# Mutating a minibinder against a cytochrome c7-like protein

A tryptophan sits midway along a helix of the target, a bacterial cytochrome c7-like domain-containing protein, with small residues to one side and polar or charged ones to the other. A 90-residue minibinder is designed against this surface. Every structure and binding verdict here comes from computation, with nothing measured experimentally.

Target: MCGQCHKREFLDFQSSSHYRSLISQGTGPDCIACHDAMATKVIGAAAIAKLCGVCHNPGNRNLPEVGALARDILSRMAGIDWKIAQVREKLKVAGRQGVNQNKASGFLNLASRELRDCKANWHTFQLQRMAARLDGVDSLVQKALDSLEDHKAGAQ

Starting binder: MSKEELRQEIYEKLIEIIEKAKEAKKDNPNLKHYFSAMISYVKSLKENIDDDEVIERVSKVKDKVDPDFVDESILEDFEELEELAKKVLK

Here is the predicted structure of the unmutated complex.
């Protein structure tokens, strides 16, 4: 049912160890365990981390640190959203001042797309890989900022 | 209240949010990137509140705030900020 409307999320979930555990042993989270059925709200990072802890805790001897790591990844994603918004404000100011911003806008659009793709791939639960992708998104945002600084220092 | 008085209140509220976010950053080192980015964005809005397009964005900043990462005092400030900005835009 969830996969009929959320194909990417479901395909990513099918590639995860959680899905393999569900089909082989009947254990682990399904869509409803995290999303509270057809809830329309995005689940918060603290709530997600607590859900991870249901299985991933010292009493269960099962990767007890992944809840904290998941929260850290989600907080980084939210922080990058703020940073992209801040750079967009700088682009608006630069545009009103007649500064050419095509290069910076291109980097920022790419950063926004990469962040969206990273969020959509959340359901693979490859948290270390996601951290590396977020480093790349941060680099793209910085390239947008550097492009604005170079343009102001040089000719148009 | 005049629109100039409302903009002054928005300015002062943005300063309050920045100061609270700085304290939250110190109290929560694991969220330092989140709060640093929030502070930078809020500062950029504060510097341009004479522009109605900026006030429009101020009216929507609460939508970016993750209630799991901030305390109730910061959330209340963003809610009040939204209300002040909406009055300017009427």
């Amino acid at each position: 049912m969830c996969g009929q409307c959320h194909k990417r999320e479901f395909l990513d979930f099918q590639s995860s160890s959680h899905y393999r555990s569900l089909i082989s042993q009947g254990t682990g989270p399904d869509c409803i365990a995290c999303h509270d059925a057809m809830a329309t709200k995005v689940i918060g990072a603290a709530a997600i981390a607590k859900l991870c802890g249901v299985c991933h805790n010292p009493g269960n001897r099962n990767l007890p640190e992944v809840g904290a790591l998941a929260r850290d990844i989600l907080s980084r994603m939210a922080g990058i959203d703020w940073k992209i918004a801040q750079v967009r404000e700088k682009l608006k100011v630069a545009g009103r001042q007649g500064v050419n911003q095509n290069k910076a806008s291109g980097f920022l659009n790419l950063a926004s797309r990469e962040l969206r793709d990273c969020k959509a791939n959340w359901h693979t639960f490859q948290l270390q890989r996601m951290a590396a992708r977020l480093d790349g998104v941060d680099s793209l945002v910085q390239k947008a900022l550097d492009s604005l600084e170079d343009h102001k220092a040089g000719a148009q | 209240m005049s629109k100039e008085e409302l903009r002054q209140e928005i300015y002062e509220k943005l300063i309050e949010i920045i100061e609270k976010a700085k304290e939250a950053k110190k109290d929560n080192p694991n969220l330092k990137h989140y709060f640093s980015a929030m502070i930078s964005y809020v500062k950029s809005l504060k510097e341009n509140i004479d522009d109605d397009e900026v006030i429009e964005r101020v009216s929507k900043v609460k939508d970016k705030v993750d209630p799991d990462f901030v305390d109730e005092s910061i959330l209340e400030d963003f809610e009040e900020l939204e209300e002040l900005a909406k009055k300017v835009l009427k």

Each mutant is built from, and compared with, the best design so far, called the current lead. All mutations are in the binder.

## Tyrosine 41 to phenylalanine, lysine 64 to valine

The binder's Tyr41, in helix 2, lies against target Trp82, Ala85, Gln86 and Glu89, while its Lys64, in helix 3, touches Trp82. Do these mutations do anything to binding?

Result: Yes, they are predicted to weaken it. The mutant cannot be placed reliably on the target. Losing the hydroxyl or shortening the side chain at 64 could be responsible.

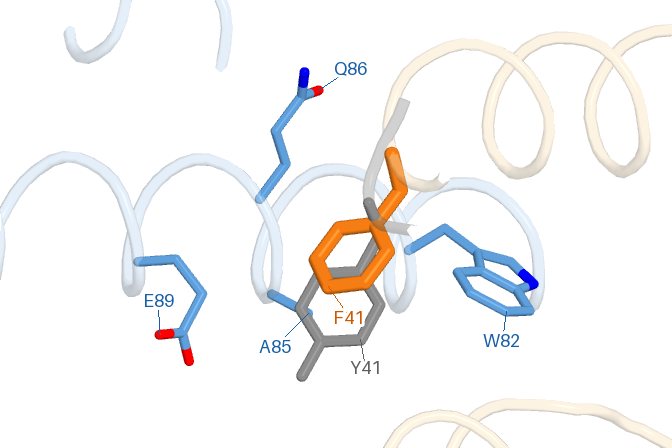
Tyrosine 41 to phenylalanine beside target Trp82, Ala85, Gln86 and Glu89, with the old side chain gray, the new one orange and target residues blue. In every panel, a dashed line is a polar contact in that particular model; only those that persist from model to model count as bonds in the text.

## Tyrosine 34 to tryptophan

The binder's Tyr34, in helix 2, rests on target Ala78 and Trp82. If it became tryptophan, would binding suffer?

Result: Yes, predicted binding suffers. No dependable bound arrangement emerges. The larger ring system may fit poorly, and it lacks tyrosine's hydroxyl.

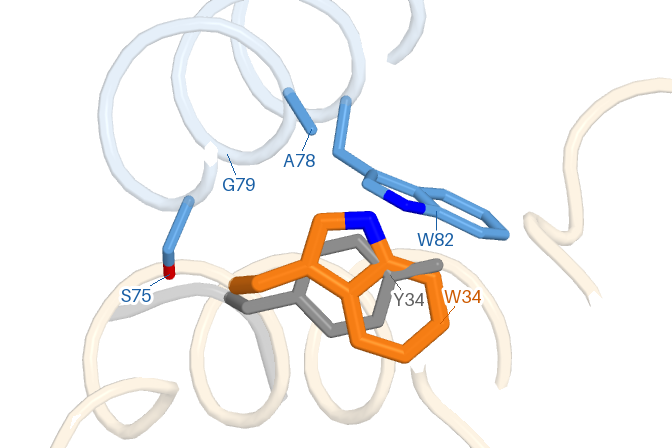
Tyrosine 34 to tryptophan near target Ser75, Ala78, Gly79 and Trp82.

## Tyrosine 34 to tryptophan, phenylalanine 69 to leucine

Besides Tyr34 at target Ala78 and Trp82, this mutant changes the binder's loop residue Phe69, which touches target Ala45 and Ser75. What verdict would you give the pair?

Result: Unfavourable; predicted binding falls sharply, and the docking is uncertain. The drop exceeds that for tryptophan alone, suggesting that leucine cannot replace the flat ring at 69.

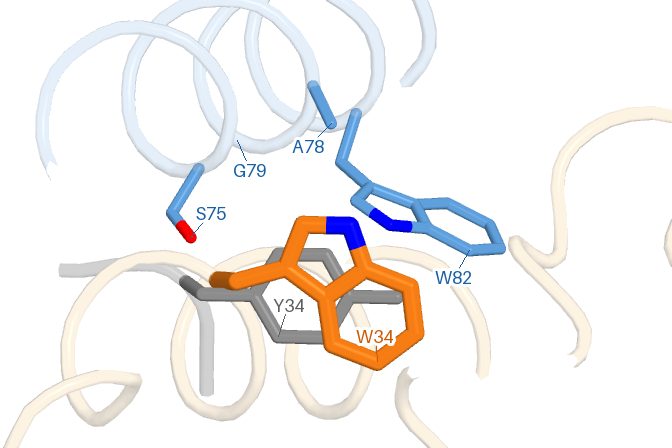
Tyrosine 34 to tryptophan with target Ala78 and Trp82.

## Tyrosine 41 to glutamine, phenylalanine 69 to arginine

The binder's Tyr41 spans target Trp82, Ala85, Gln86 and Glu89, and its Phe69 meets Ala45 and Ser75. Does replacing both affect binding?

Result: Yes, it greatly weakens predicted binding. The model finds no convincing placement. Two aromatic surfaces give way to flexible polar chains, which probably cover the target less well.

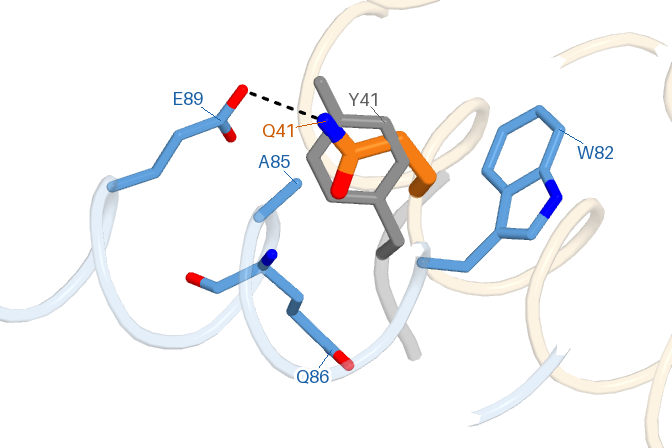
Tyrosine 41 to glutamine beside target Trp82, Ala85, Gln86 and Glu89.

## Serine 44 to tyrosine

The binder's Ser44, in helix 2, only grazes target Gln86 and Glu89. Would binding suffer with tyrosine here?

Result: No, predicted binding improves, and this mutant becomes the current lead. Tyr44 settles against Glu89, which binder Tyr41 and Leu45 no longer touch. Binder Ser40 trades packing for a hydrogen bond with Gln86, and Lys64 reaches target Ala85. The ring likely covers surface that serine is too short to reach.

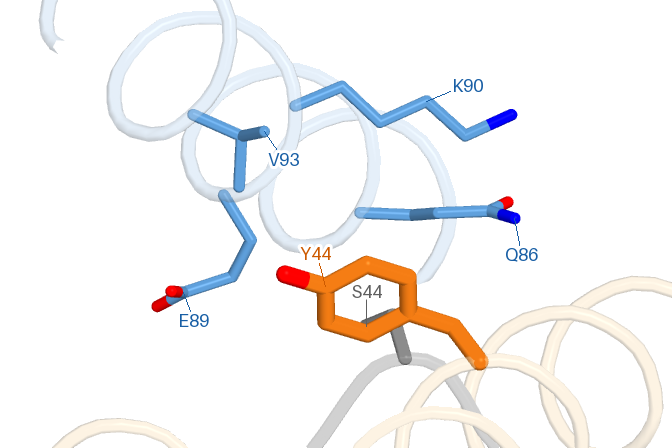
Serine 44 to tyrosine among target Gln86, Glu89, Lys90 and Val93.

## Arginine 57 to lysine

The binder's Arg57, in helix 3, leans on target Glu89 and forms a salt bridge with it, close to the like charge of target Lys92. What is your verdict on lysine?

Result: Unfavourable; predicted binding goes down. Lys57 keeps the same interactions, and binder Tyr44 even gains a hydrogen bond to Glu89. The contacts do not explain the loss.

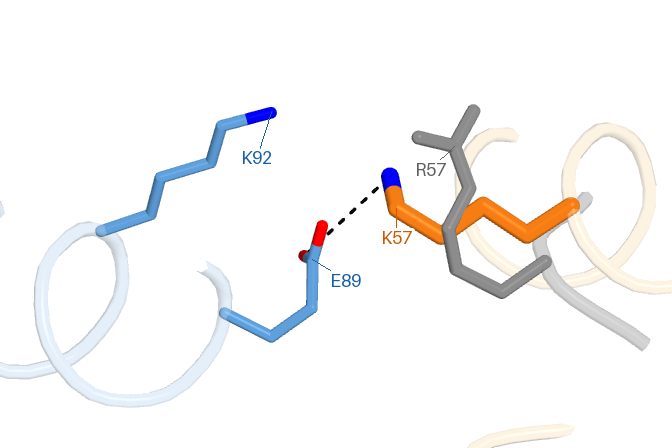
Arginine 57 to lysine near target Glu89 and Lys92.

## Aspartate 51 to serine, phenylalanine 69 to tryptophan

The binder's loop residue Asp51 forms a salt bridge with target Arg96. Its Phe69 now lies across target Ala45, Leu74, Ser75 and Ala78. Do these mutations change binding?

Result: Yes, they are expected to weaken it. Ser51 loses the bridge, Trp69 misses Ala78, and binder Asp68 loses its hydrogen bond to the Ala45 backbone. Binder Asn30 and Leu31 gain contact with target Arg71, and Tyr34 a backbone hydrogen bond with Ser75, but these apparently fail to compensate.

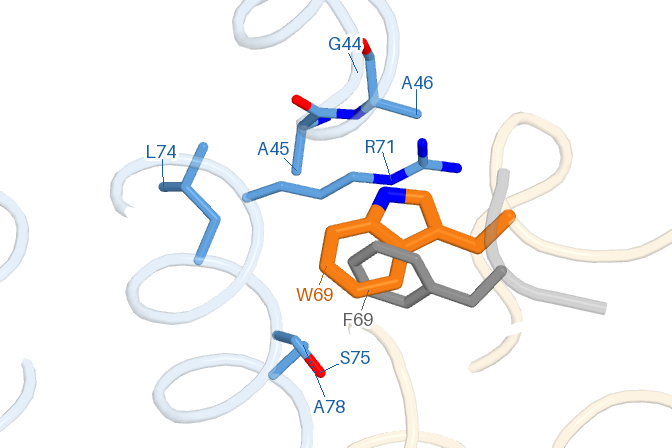
Phenylalanine 69 to tryptophan near target Ala45, Leu74, Ser75 and Ala78.

## Serine 40 to asparagine, lysine 64 to glycine

The binder's Ser40, in helix 2, hydrogen-bonds to target Gln86, and its Lys64 touches Trp82 and Ala85. If both were changed, would binding suffer?

Result: Yes, predicted binding suffers badly, with no trustworthy complex. Glycine removes a side chain from Trp82 and may loosen helix 3, though asparagine could also disturb the bond to Gln86.

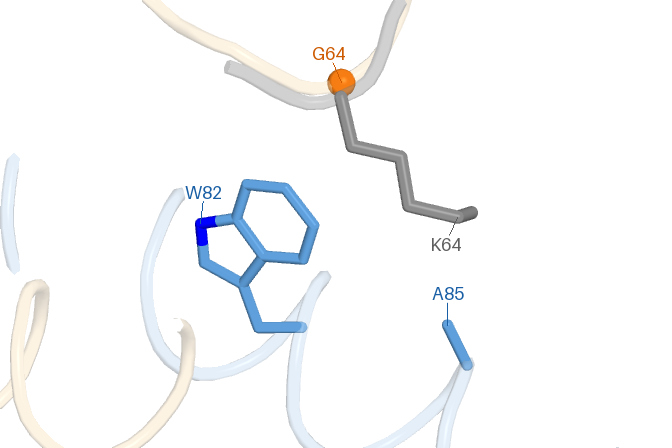
Lysine 64 to glycine beside target Trp82 and Ala85.

## Arginine 57 to lysine, valine 65 to phenylalanine

The binder's Arg57 pairs with target Glu89 near Lys92, and its loop residue Val65 touches Trp82. How would you judge this mutant?

Result: Unfavourable; computed binding drops steeply, and the binder's position is unresolved. Lysine alone costs less, so phenylalanine probably adds harm by crowding Trp82.

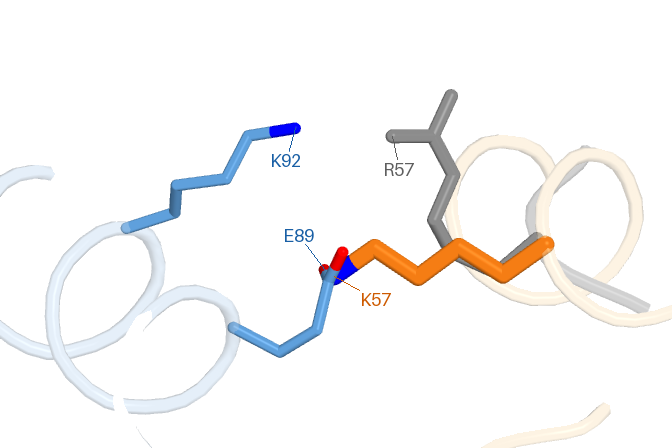
Arginine 57 to lysine near target Glu89 and Lys92, with the mutant laid onto the earlier design's pose.

## Tyrosine 34 to phenylalanine

The binder's Tyr34 contacts target Ala78 and Trp82. Does removing only its hydroxyl do anything to binding?

Result: Yes, predicted binding becomes much weaker. No reliable bound structure is found. Since tryptophan also does poorly, the position seems to need tyrosine's hydroxyl as well as a ring.

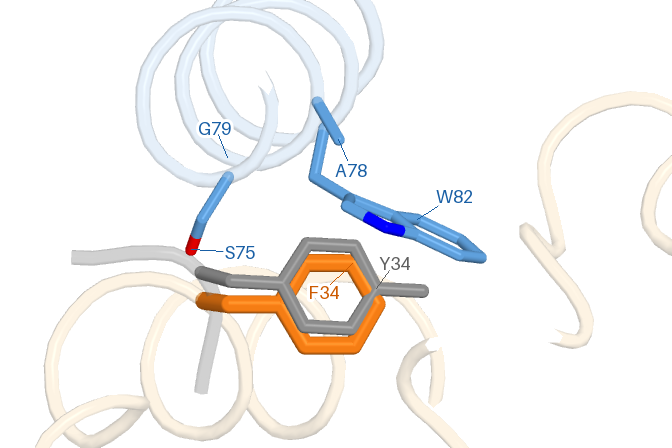
Tyrosine 34 to phenylalanine near target Ser75, Ala78, Gly79 and Trp82.

## Alanine 24 to serine, histidine 33 to aspartate

The binder's Ala24, in helix 1, makes no consistent target contact, while its His33, in helix 2, touches target Arg76. Would these mutations hurt binding?

Result: No, modelled binding improves, and both pass into the current lead. Neither new residue holds a lasting contact with the target. A negative charge near Arg76 might help, but the contacts leave the gain unexplained.

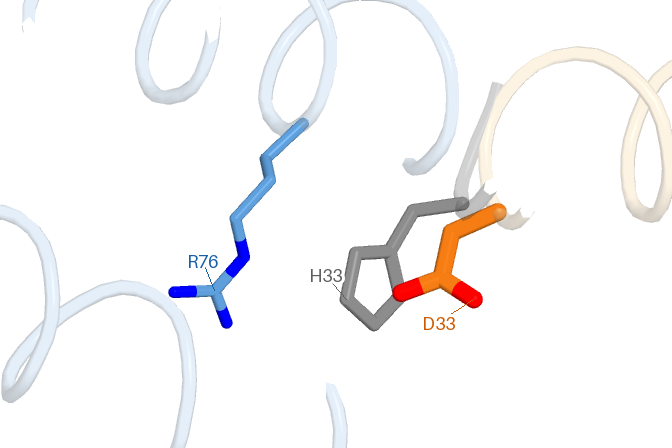
Histidine 33 to aspartate near target Arg76.

## Tyrosine 41 to aspartate, aspartate 68 to tyrosine

The binder's Tyr41 lies against target Trp82, Ala85 and Gln86. Its loop residue Asp68 touches target Gly44 and Ala46 and hydrogen-bonds to the Ala45 backbone. What verdict fits this exchange?

Result: Unfavourable; predicted binding goes far down, and the docking is unreliable. Aspartate puts a charge beside hydrophobic Trp82, while tyrosine may disrupt the backbone bond; either could account for it.

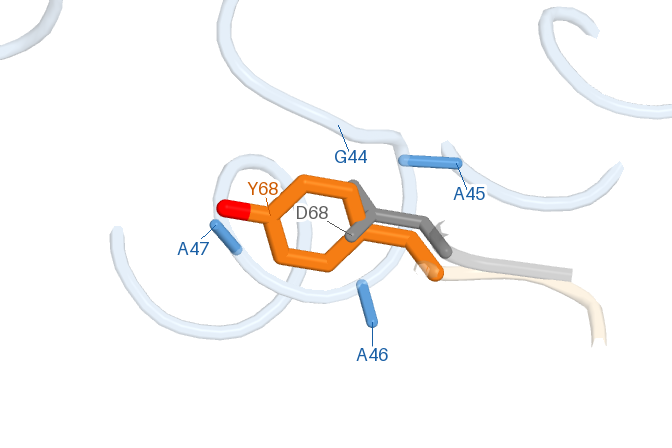
Aspartate 68 to tyrosine beside target Gly44, Ala45, Ala46 and Ala47.

## Tyrosine 44 to glutamine, lysine 64 to glutamate

The binder's Tyr44 rests on target Glu89, and its Lys64 on Trp82 and Ala85. Do these mutations affect binding?

Result: Yes, the prediction is weaker binding. Gln44 leaves Glu89, hydrogen-bonds to Gln86 and Lys90, and lies against Lys90. Glu64 keeps Trp82 but loses Ala85. The new polar bonds may not repay the lost packing, and glutamate could be repelled by nearby target Asp81.

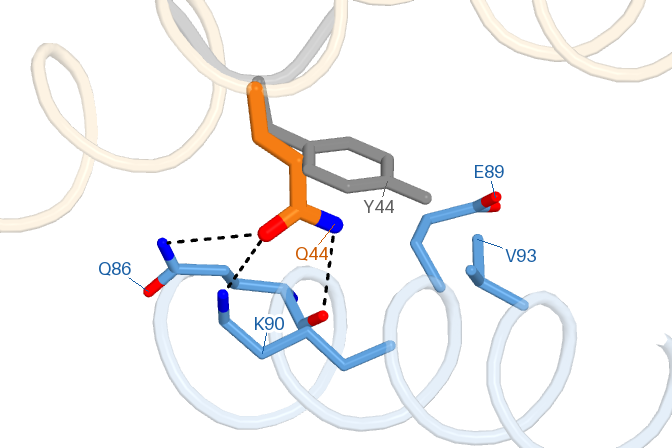
Tyrosine 44 to glutamine among target Gln86, Glu89, Lys90 and Val93.

## Glutamate 53 to aspartate, lysine 64 to leucine

In helix 3, the binder's Glu53 forms a salt bridge with target Arg96, and Lys64 touches Trp82 and Ala85. If both were replaced, would binding suffer?

Result: No, binding is predicted to improve, and the current lead takes both mutations. Asp53 keeps the bridge. Leu64 contacts target Asp81 and Trp82, with a backbone hydrogen bond to the latter. Binder Tyr41 regains Glu89, and binder Phe78 reaches Trp82. Leucine plausibly encloses the tryptophan better, with more reach than valine or glycine, though its effect is not isolated.

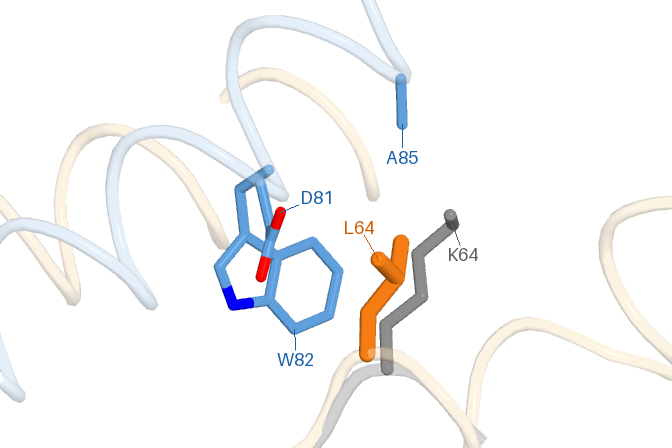
Lysine 64 to leucine beside target Asp81, Trp82 and Ala85.

## Tyrosine 41 to aspartate, phenylalanine 78 to glutamine

The binder's Tyr41 spans target Trp82, Ala85, Gln86 and Glu89, and its Phe78, in helix 4, also touches Trp82. What is your verdict?

Result: Unfavourable; expected binding falls heavily, and no credible complex appears. Both mutations remove rings from around Trp82, probably dismantling its hydrophobic pocket.

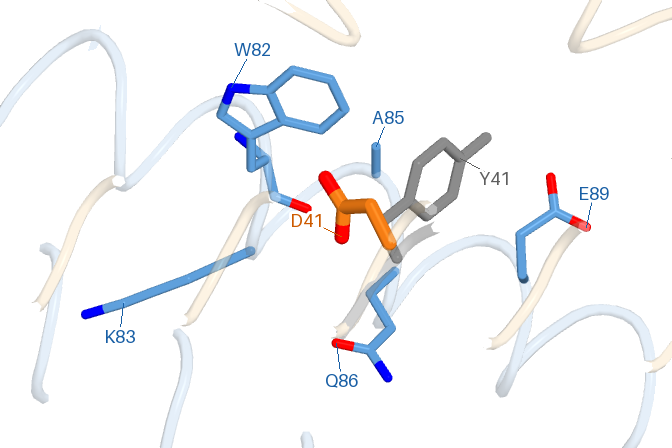
Tyrosine 41 to aspartate near target Trp82, Ala85, Gln86 and Glu89, with the mutant laid onto the earlier design's pose.

## Asparagine 30 to aspartate, arginine 57 to alanine

The binder's loop residue Asn30 brushes target Arg71. Its Arg57 bridges to Glu89 while sitting near Lys92. Do these mutations do anything to binding?

Result: Yes, they strengthen predicted binding, giving a new current lead. Asp30 forms a salt bridge with Arg71. Ala57 still touches Glu89, shedding both its bridge and the like-charge pairing with Lys92. Binder Tyr44 adds contact with Gln86 and Lys90, and Tyr41 a backbone hydrogen bond with Gln86. The new bridge, the relieved repulsion or both may be responsible.

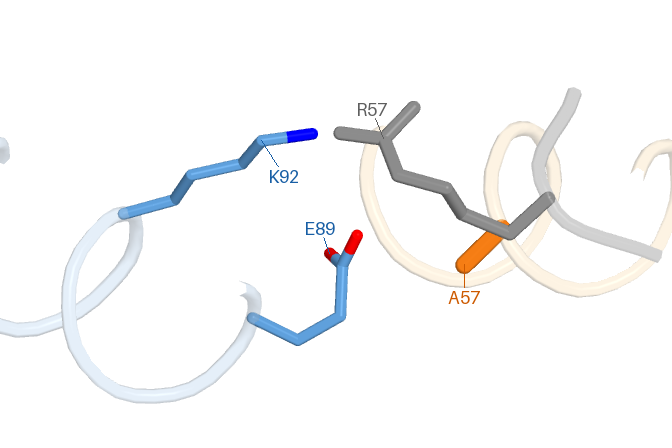
Arginine 57 to alanine near target Glu89 and Lys92.

## Phenylalanine 69 to arginine

The binder's Phe69 covers target Ala45, Leu74, Ser75 and Ala78. Would binding suffer with arginine here?

Result: Yes, predicted binding suffers severely. Arg69 only skims those residues. Binder Tyr34 loses a hydrogen bond it has been making to Trp82, and Asp68 its bond to the Ala45 backbone. Binder Asp30 moves against Arg71, while Asp33 nears the like-charged target Asp72. This largely nonpolar patch seems to suit a flat ring far better than a charged chain.

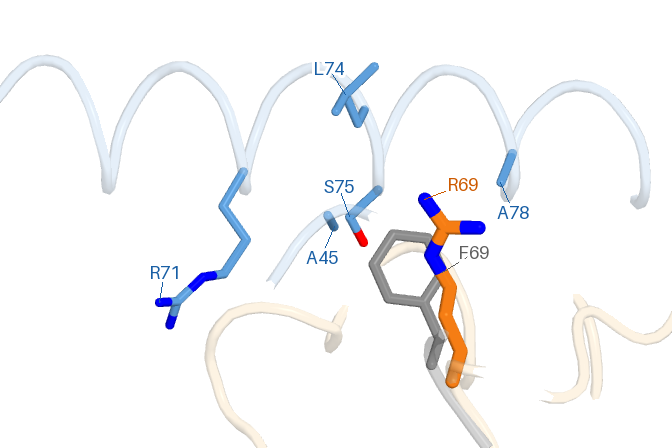
Phenylalanine 69 to arginine among target Ala45, Arg71, Leu74, Ser75 and Ala78.

## The best design and what the target wants

The best design is the mutant that adds Asp30 and Ala57, keeping Ser24, Asp33, Tyr44, Asp53 and Leu64 from earlier leads. Its predicted binding is far better than the starting binder's, and its interface is modelled with confidence.

Final binder: MSKEELRQEIYEKLIEIIEKAKESKKDNPDLKDYFSAMISYVKYLKENIDDDDVIEAVSKVKDLVDPDFVDESILEDFEELEELAKKVLK

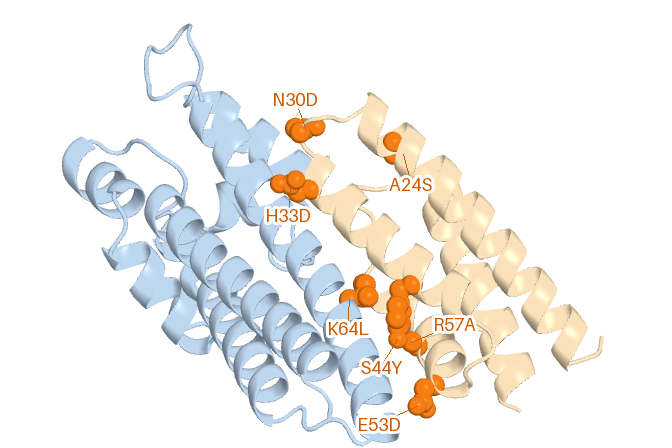
The final complex, with the target pale blue, the binder pale orange and side chains that differ from the start as orange spheres.

The predictions favour enclosing target Trp82 with aromatic and aliphatic side chains: binder Tyr34, Ala37, Met38, Tyr41, Val61, Leu64, Val65 and Phe78. Position 34 prefers tyrosine, which also hydrogen-bonds to Trp82. On one flank, binder Phe69 covers the patch around target Leu74 while Asp68 holds the Ala45 backbone. On the other, binder Tyr44 lies over target Gln86, Glu89 and Lys90, and Ser40 bonds to Gln86.

At the edges, the favoured design uses acidic residues, with binder Asp30 facing target Arg71 and Asp51 and Asp53 facing Arg96. A small residue is tolerated at binder position 57.

The predictions argue against other rings at 34, arginine at 69 and lysine at 57. With less certainty, because these come only in paired mutations, they also discourage replacing Tyr41, adding bulk at 65 or 68, and stripping hydrophobic side chains from around Trp82.